Substitutions in a nanobody designed against a DUF1214 protein

The target was a DUF1214 domain-containing protein from Hyphomicrobiales.

Target sequence: MPVSFARLNTYQLRFAPNQLPPVKGFWSLTMYDKDMFFVANPINRYSMSLRTNPVREPDGSLIIYVQNESPGPGKEANWLPAPKERFDLMMRLYWPDENTPSILDGSWIIPAITKVD

Starting nanobody, numbered sequentially like the target: QVQLVESGGGSVQPGGSLRLSCVVSGYTFSITTIGWFRQVPGKGLEWVSGISVSTGKTYYADSVKGRFTISQDNAKNTVYLQMNSLKPEDTAMYYCAAQQYDLRTGIVRLYWGKGTQVTVSS

Predicted structure:
Amino acid sequence: MPVSFARLNTYQLRFAPNQLPPVKGFWSLTMYDKDMFFVANPINRYSMSLRTNPVREPDGSLIIYVQNESPGPGKEANWLPAPKERFDLMMRLYWPDENTPSILDGSWIIPAITKVD
Amino acid sequence: QVQLVESGGGSVQPGGSLRLSCVVSGYTFSITTIGWFRQVPGKGLEWVSGISVSTGKTYYADSVKGRFTISQDNAKNTVYLQMNSLKPEDTAMYYCAAQQYDLRTGIVRLYWGKGTQVTVSS
């Protein structure tokens, strides 16, 4: 019998081209479960940032795959493993840019996480 | 904890107008930007407009510039979206959201309302 390939609770966080978090320092996106613990995962990844060298899409956008299962071999560089149930994503910006686009004047808005099931 | 309650949705004919309201409760010493997003069933969320609570600066997606106006009444903790010259493609569930940035910790949080439906059809 074939195994079901249905994806459950699959999400994406998409940054438009040139709309990465505007910082002079760094930014990070960290995964927590509902109790604010790190989530054990096969690739030992607990956060995403430019230091993890995520891959841009052909149009220049950046997609982070927020899901329990691997998004596939070609997409694991952008995979932030999530628990099967509730999670909390925490984004931090250190030393934000002051000139537009900026979080300080509201011209930069964190993209919404989108369910893709 | 920040809470947002939208109202003002409804049905209108093309060319008509609606005004959405977003009442924001909860208080922090964070930098706050209030925004409107919309979603058509089966499609992703689209950012529509935003306003910085502290500076009053306003921002618009190209698809709504000249037709939509965002404003705030700080005495009522309310943000408005005046939508004029409405088109069928403006039909969507409209969500109010609050982005808060904590200068001390660097943490960004995004809080969502439950949405209000806007339908533009003849």
């Amino acid at each position: 019998m074939p195994v079901s390939f249905a994806r459950l609770n699959t999400y994406q966080l998409r940054f438009a081209p040139n709309q990465l978090p505007p910082v002079k320092g760094f930014w990070s996106l960290t995964m927590y479960d509902k109790d604010m613990f790190f989530v054990a995962n096969p690739i030992n990844r607990y956060s995403m940032s430019l230091r993890t060298n995520p891959v841009r899409e052909p149009d220049g956008s950046l997609i982070i795959y927020v899901q329990n299962e691997s998004p596939g071999p070609g997409k694991e560089a952008n995979w932030l493993p999530a628990p099967k149930e509730r999670f909390d994503l925490m984004m931090r910006l250190y030393w934000p840019d002051e000139n537009t686009p900026s979080i300080l004047d509201g011209s930069w808005i964190i993209p919404a996480i989108t369910k893709v099931d | 904890q920040v809470q947002l309650v939208e109202s003002g949705g409804g049905s209108v004919q093309p060319g008509g107008s609606l005004r959405l309201s977003c009442v924001v409760s909860g208080y922090t010493f964070s930098i706050t930007t209030i925004g409107w997003f919309r979603q058509v069933p089966g499609k992703g969320l689209e950012w529509v407009s935003g306003i910085s609570v502290s500076t009053g600066k306003t921002y618009y997606a190209d698809s709504v510039k000249g037709r939509f106006t965002i404003s705030q009444d700080n005495a009522k903790n309310t943000v408005y979206l005046q939508m004029n010259s409405l088109k069928p493609e403006d039909t969507a569930m409209y969500y109010c959201a609050a982005q808060q940035y904590d200068l001390r910790t660097g943490i960004v949080r995004l809080y969502w309302g439950k949405g209000t439906q806007v339908t533009v059809s003849s």

All structures and effects on binding described here were computed, and none was measured experimentally.

Changing valine 108 to alanine in the nanobody's CDR3 loop was predicted to be advantageous. Ala108 kept the backbone hydrogen bond with target Met91 and the packing against target Ile110, but no longer packed against target Ile103. Binder Thr33 and Ser52 gained hydrogen bonds to the target backbone, while Lys57 lost its salt bridge to target Asp105. The smaller side chain may have let the binder settle differently. This mutant became the parent, the best design so far and the basis for further substitutions.

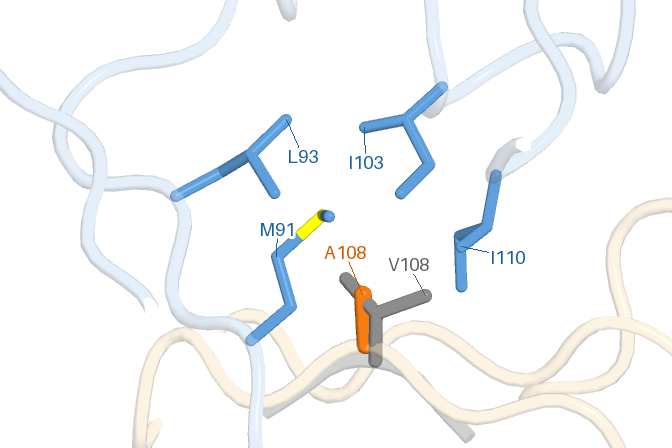
Valine 108 to alanine near target Met91, Ile103 and Ile110, with the old side chain gray, the new one orange and target residues blue. Only one of the repeated predictions is pictured each time, with dashes for its possible hydrogen bonds; only those that persist from model to model count as bonds in the text.

Tyrosine 59 to leucine in CDR2 was damaging in the prediction. Both side chains rested against target Ser107, and binder Lys57 even regained its salt bridge, so the contacts did not explain the decline.

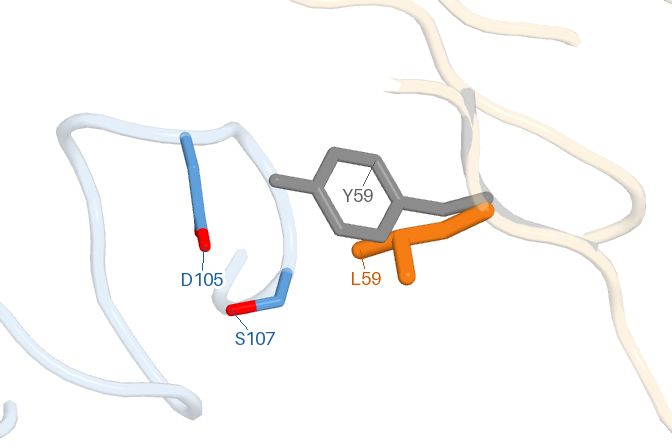
Tyrosine 59 to leucine near target Asp105 and Ser107, with the old binder laid onto the new pose.

Serine 52 to glycine, also in CDR2, was predicted to be tolerated, with no appreciable change, and the parent was retained. The hydrogen bond to the backbone of target Asp105 disappeared, suggesting that it contributed little.

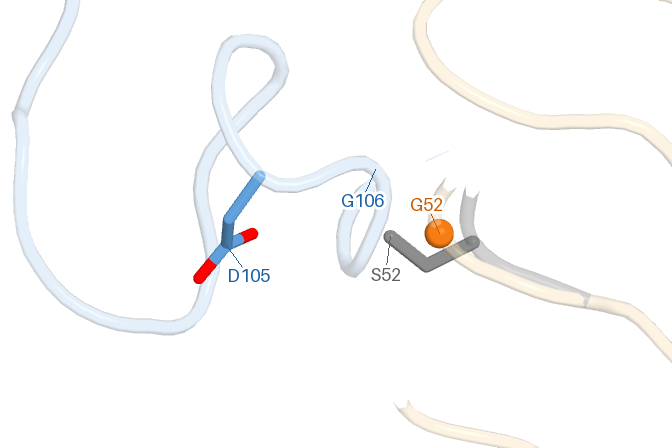
Serine 52 to glycine beside target Asp105 and Gly106.

Combining threonine 33 to histidine, serine 52 to glycine and lysine 57 to arginine was computed to be advantageous and gave a new parent. In CDR1, His33 preserved threonine's hydrogen bond to the backbone of target Gly106 and its contact with target Ile109, and added packing against that glycine. Binder Thr32 gained a hydrogen bond to the backbone of target Ile103. Gly52 made only slight contact and Arg57 no persistent one, so the histidine ring was a plausible contributor, although it was not tested alone.

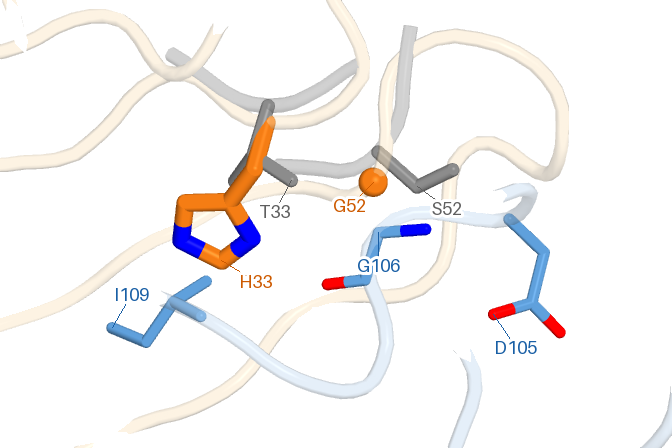
Threonine 33 to histidine and serine 52 to glycine near target Asp105, Gly106 and Ile109.

A mutant carrying serine 54 to threonine, tyrosine 101 to tryptophan and threonine 105 to valine was predicted to be severely damaging, and it could not be placed reliably on the target. In the parent, Ser54 and Thr105 only grazed the surface, whereas Tyr101 in CDR3 lay among target Leu93, Pro96, Ile103 and Leu104 and hydrogen-bonded to the Leu93 backbone. Tryptophan may have been too bulky for this hydrophobic site.

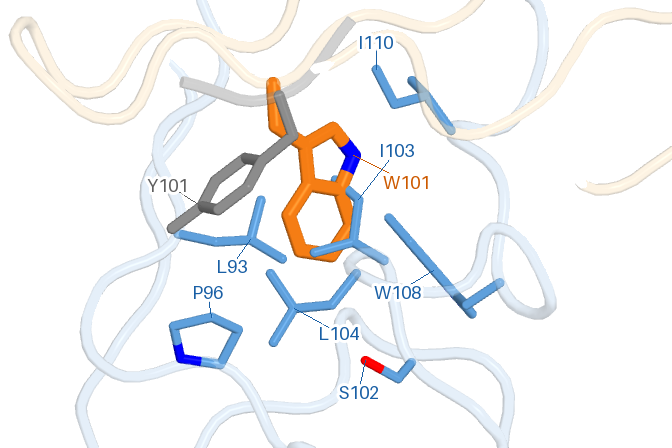
Tyrosine 101 to tryptophan, laid onto the parent's pose, near target Leu93, Pro96, Ile103 and Leu104.

Tyrosine 101 to phenylalanine, arginine 109 to valine and leucine 110 to glycine were together predicted to be damaging. Phe101 retained the hydrophobic contacts but lacked the hydroxyl for bonding to target Leu93. Val109 touched target Met1 in place of arginine's salt bridge with target Asp88, and binder position 110 remained marginal. The pose shifted and binder Thr32 and His33 lost their original hydrogen bonds, leaving several possible causes.

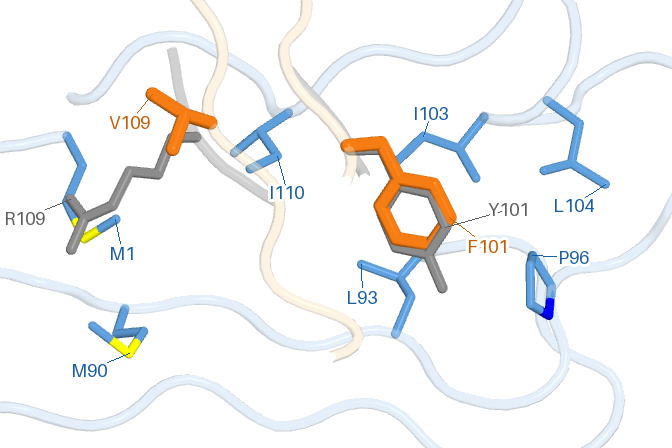
Tyrosine 101 to phenylalanine and arginine 109 to valine, with target Met1, Leu93, Pro96 and Ile103.

Three CDR3 substitutions, glutamine 99 to valine, tyrosine 101 to isoleucine and glycine 106 to leucine, were computed to be highly damaging, and no dependable pose emerged. The parent's Gln99 had hydrogen-bonded to the backbone of target Trp108 and Ile110 amid three target isoleucines, and its Gly106 had paired with the backbone of target Leu93. Valine and isoleucine cannot form side-chain hydrogen bonds, which probably contributed.

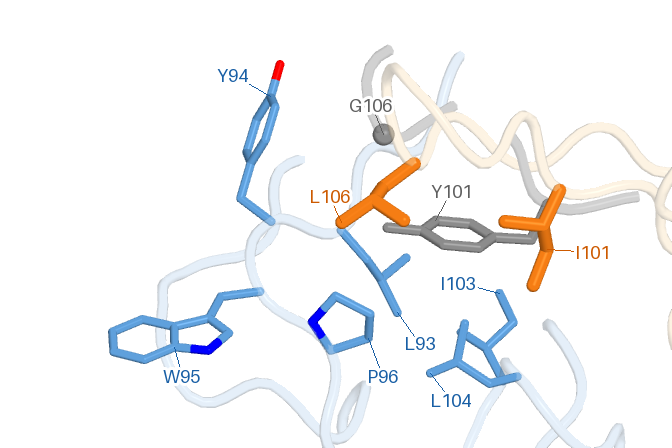
Glycine 106 to leucine and tyrosine 101 to isoleucine, laid onto the parent's pose, near target Leu93, Tyr94 and Pro96.

Serine 54 to alanine, tyrosine 101 to leucine and alanine 108 to leucine were jointly predicted to be severely damaging. Leu101 still met target Leu93 and Ile103, but lost the hydrogen bond and the contacts with target Pro96 and Leu104. Ala54 stayed peripheral. Leu108 added packing against target Met91, Leu93 and Trp108, which apparently either failed to compensate or crowded the interface.

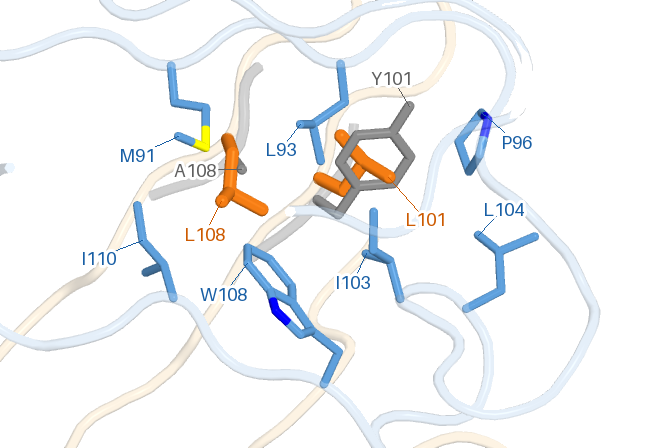
Tyrosine 101 to leucine and alanine 108 to leucine near target Met91, Leu93, Ile103 and Trp108.

Modelling found threonine 32 to methionine, tyrosine 101 to isoleucine and arginine 109 to lysine strongly damaging in combination. Met32 lost the hydrogen bond to target Ile103, and Ile101 exchanged all of tyrosine's contacts for packing against target Trp108. Lys109 kept the positive charge but not the salt bridge with target Asp88, perhaps because that pairing needed arginine's reach.

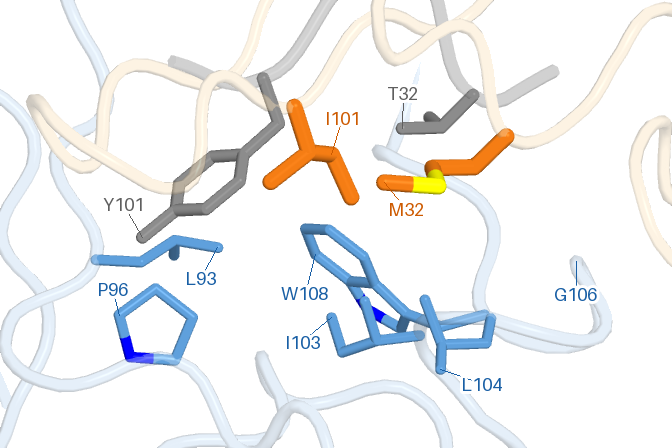
Tyrosine 101 to isoleucine and threonine 32 to methionine near target Leu93, Ile103, Leu104 and Trp108.

Reverting histidine 33 to threonine, glycine 52 to serine and alanine 108 to valine was predicted to be damaging. Ser52 recovered its bond to target Asp105, and Val108 added packing against target Met91 and Ile103. However, Thr33 lacked histidine's packing against target Gly106, and binder Thr32 lost its hydrogen bond. The CDR1 contacts may have mattered more than those gained.

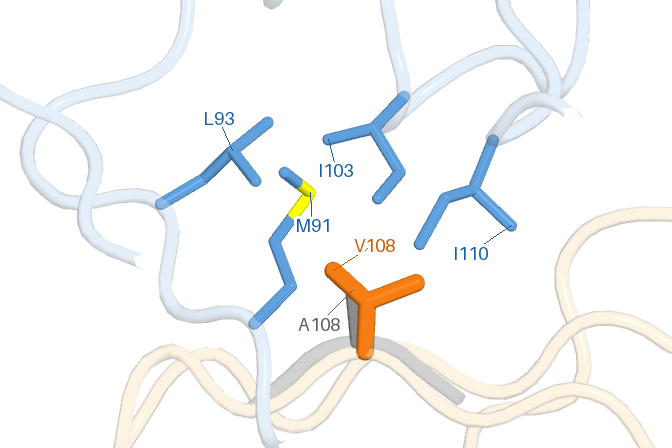
Alanine 108 to valine near target Met91, Leu93, Ile103 and Ile110.

Serine 30 to glycine, tyrosine 59 to leucine and glutamine 100 to methionine were together predicted to be advantageous, and this mutant became the parent. Binder positions 30 and 100 had no lasting target contact before or after, and Leu59, unfavorable alone in an earlier parent, only brushed target Gly106 and Ser107. The benefit may have been indirect, since framework residues Leu45, Trp47 and Trp112 gained packing against target Ala112, Ile109 and Met1, respectively.

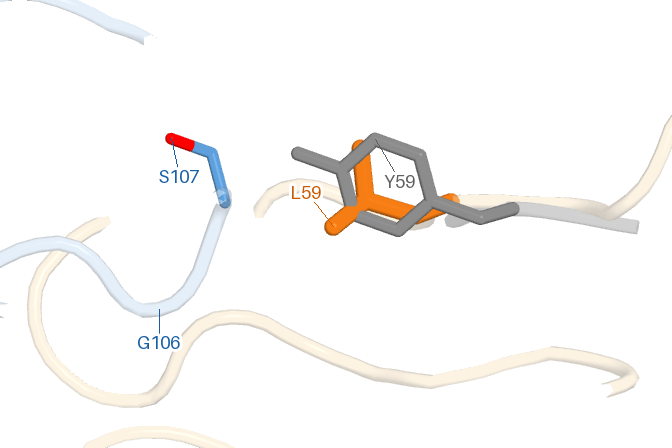
Tyrosine 59 to leucine beside target Gly106 and Ser107.

Leucine 59 to proline, threonine 105 to lysine and leucine 110 to arginine had a damaging computed effect. Pro59 made no sustained contact and Lys105 stayed marginal, while Arg110 kept the packing against target Ile110 and added a hydrogen bond to its backbone. Binder Thr32, Tyr101 and Leu103 lost packing against target Ile103, Leu93 and Pro96, respectively, which possibly outweighed the gains.

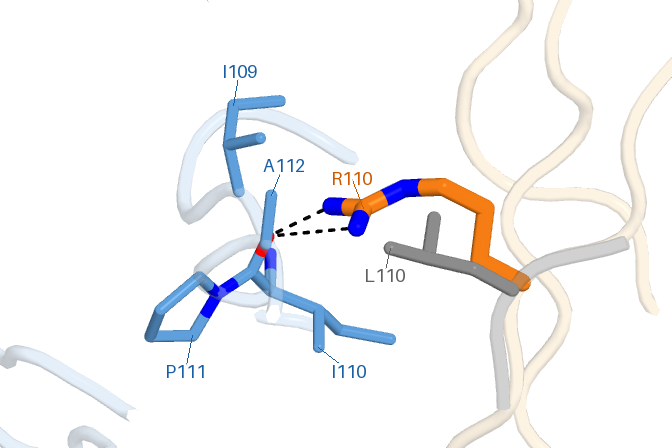
Leucine 110 to arginine near target Ile109, Ile110, Pro111 and Ala112.

Introducing glycine 52 to arginine, tyrosine 101 to proline and glycine 106 to glutamine was predicted to be severely damaging and left the binding pose uncertain. Proline removed the tyrosine ring and hydroxyl and may have distorted CDR3. The other substitutions added bulk where the parent's glycines had lain beside target Asp105 and Leu93.

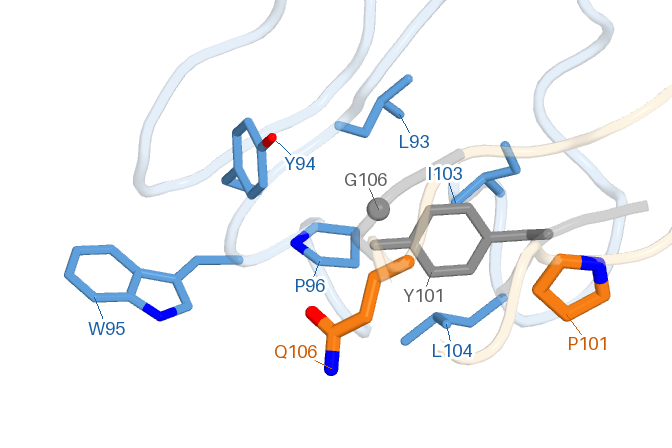
Tyrosine 101 to proline and glycine 106 to glutamine, laid onto the parent's pose, near target Leu93, Tyr94 and Pro96.

Glycine 106 to threonine alone was tolerated in the prediction, with essentially no change, and the parent was kept. Thr106 preserved the backbone hydrogen bond with target Leu93 and leaned against target Tyr94, while binder Leu103 and Trp112 lost packing against target Pro96 and Met1. The backbone pairing thus did not appear to require glycine.

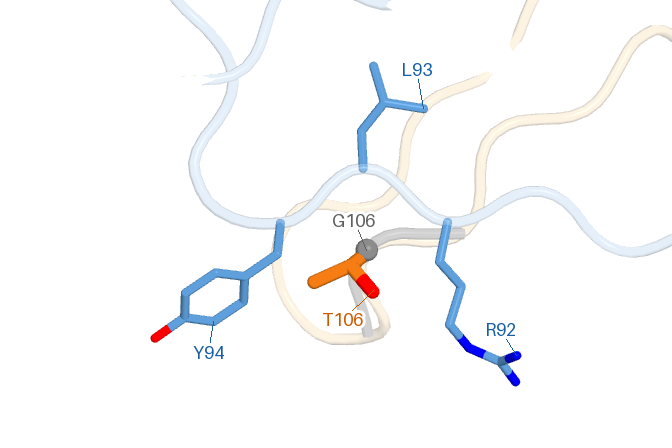
Glycine 106 to threonine beside target Arg92, Leu93 and Tyr94.

Tyrosine 101 to threonine, glycine 106 to aspartate and arginine 109 to histidine were computed to be highly damaging together, yielding no credible pose. Threonine was probably too small to fill the tyrosine site. Asp106 brought a negative charge next to target Leu93, and mostly neutral histidine was unlikely to maintain the salt bridge with target Asp88.

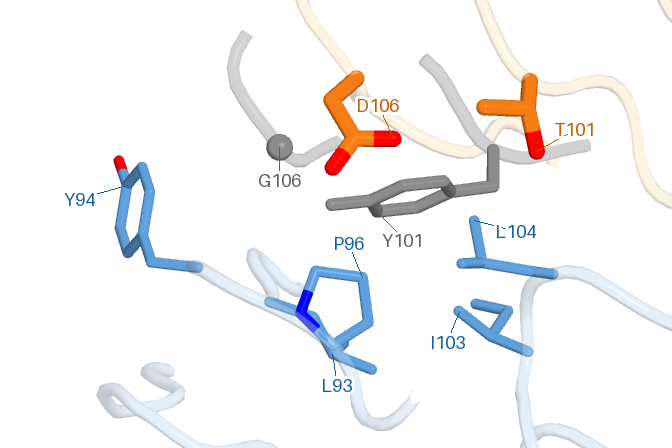
Glycine 106 to aspartate and tyrosine 101 to threonine, laid onto the parent's pose, near target Leu93, Tyr94 and Ile103.

The combination of histidine 33 to tyrosine, arginine 109 to histidine and leucine 110 to aspartate was predicted to be severely damaging. Tyr33 kept its packing but lost the hydrogen bond to target Gly106. His109 reduced the salt bridge with target Asp88 to a hydrogen bond, and charged Asp110 scarcely met hydrophobic target Ile110. Framework Leu45 and Trp47 also lost contacts, so the decline probably reflected several losses.

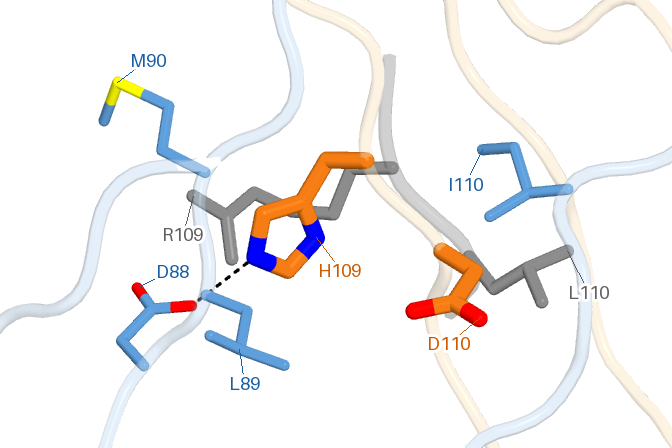
Arginine 109 to histidine and leucine 110 to aspartate near target Asp88, Met90 and Ile110.

The best design was the last parent, which differed from the starting nanobody by Gly30, His33, Gly52, Arg57, Leu59, Met100 and Ala108. It was predicted to bind far better than the start, and its interface was modelled with confidence.

Final sequence: QVQLVESGGGSVQPGGSLRLSCVVSGYTFGITHIGWFRQVPGKGLEWVSGIGVSTGRTLYADSVKGRFTISQDNAKNTVYLQMNSLKPEDTAMYYCAAQMYDLRTGIARLYWGKGTQVTVSS

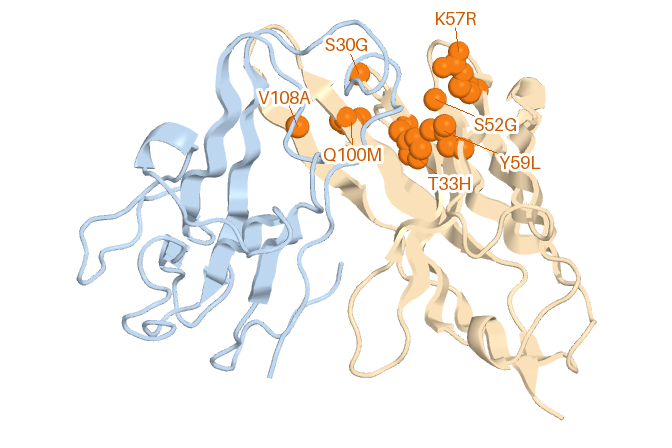
The whole final complex, with the target pale blue, the binder pale orange and the side chains that differ from the start as orange spheres.

Overall, the predictions favored a binder that bonded to the target's backbone while covering its hydrophobic side chains. In CDR3, positions 106 and 108 paired with the target strand at Leu93 and Met91, with glycine or threonine accepted at the first and alanine preferred to valine at the second. Binder Tyr101 supplied a ring and a hydroxyl to the site around target Leu93, Gln99 an amide for backbone hydrogen bonds, and Arg109 a charge for target Asp88. Binder Thr32 and His33 bonded to the target loop at Ile103 and Gly106, while the binder's Leu103, Ile107, Leu110 and framework Phe37, Leu45, Trp47 and Trp112 provided hydrophobic packing.

The predictions argued chiefly against replacing binder Tyr101, and also against removing Arg109 or putting glycine or a charged residue in place of Leu110. Every mutant with such a change fared worse, although each carried other substitutions, so the individual costs remained inferences.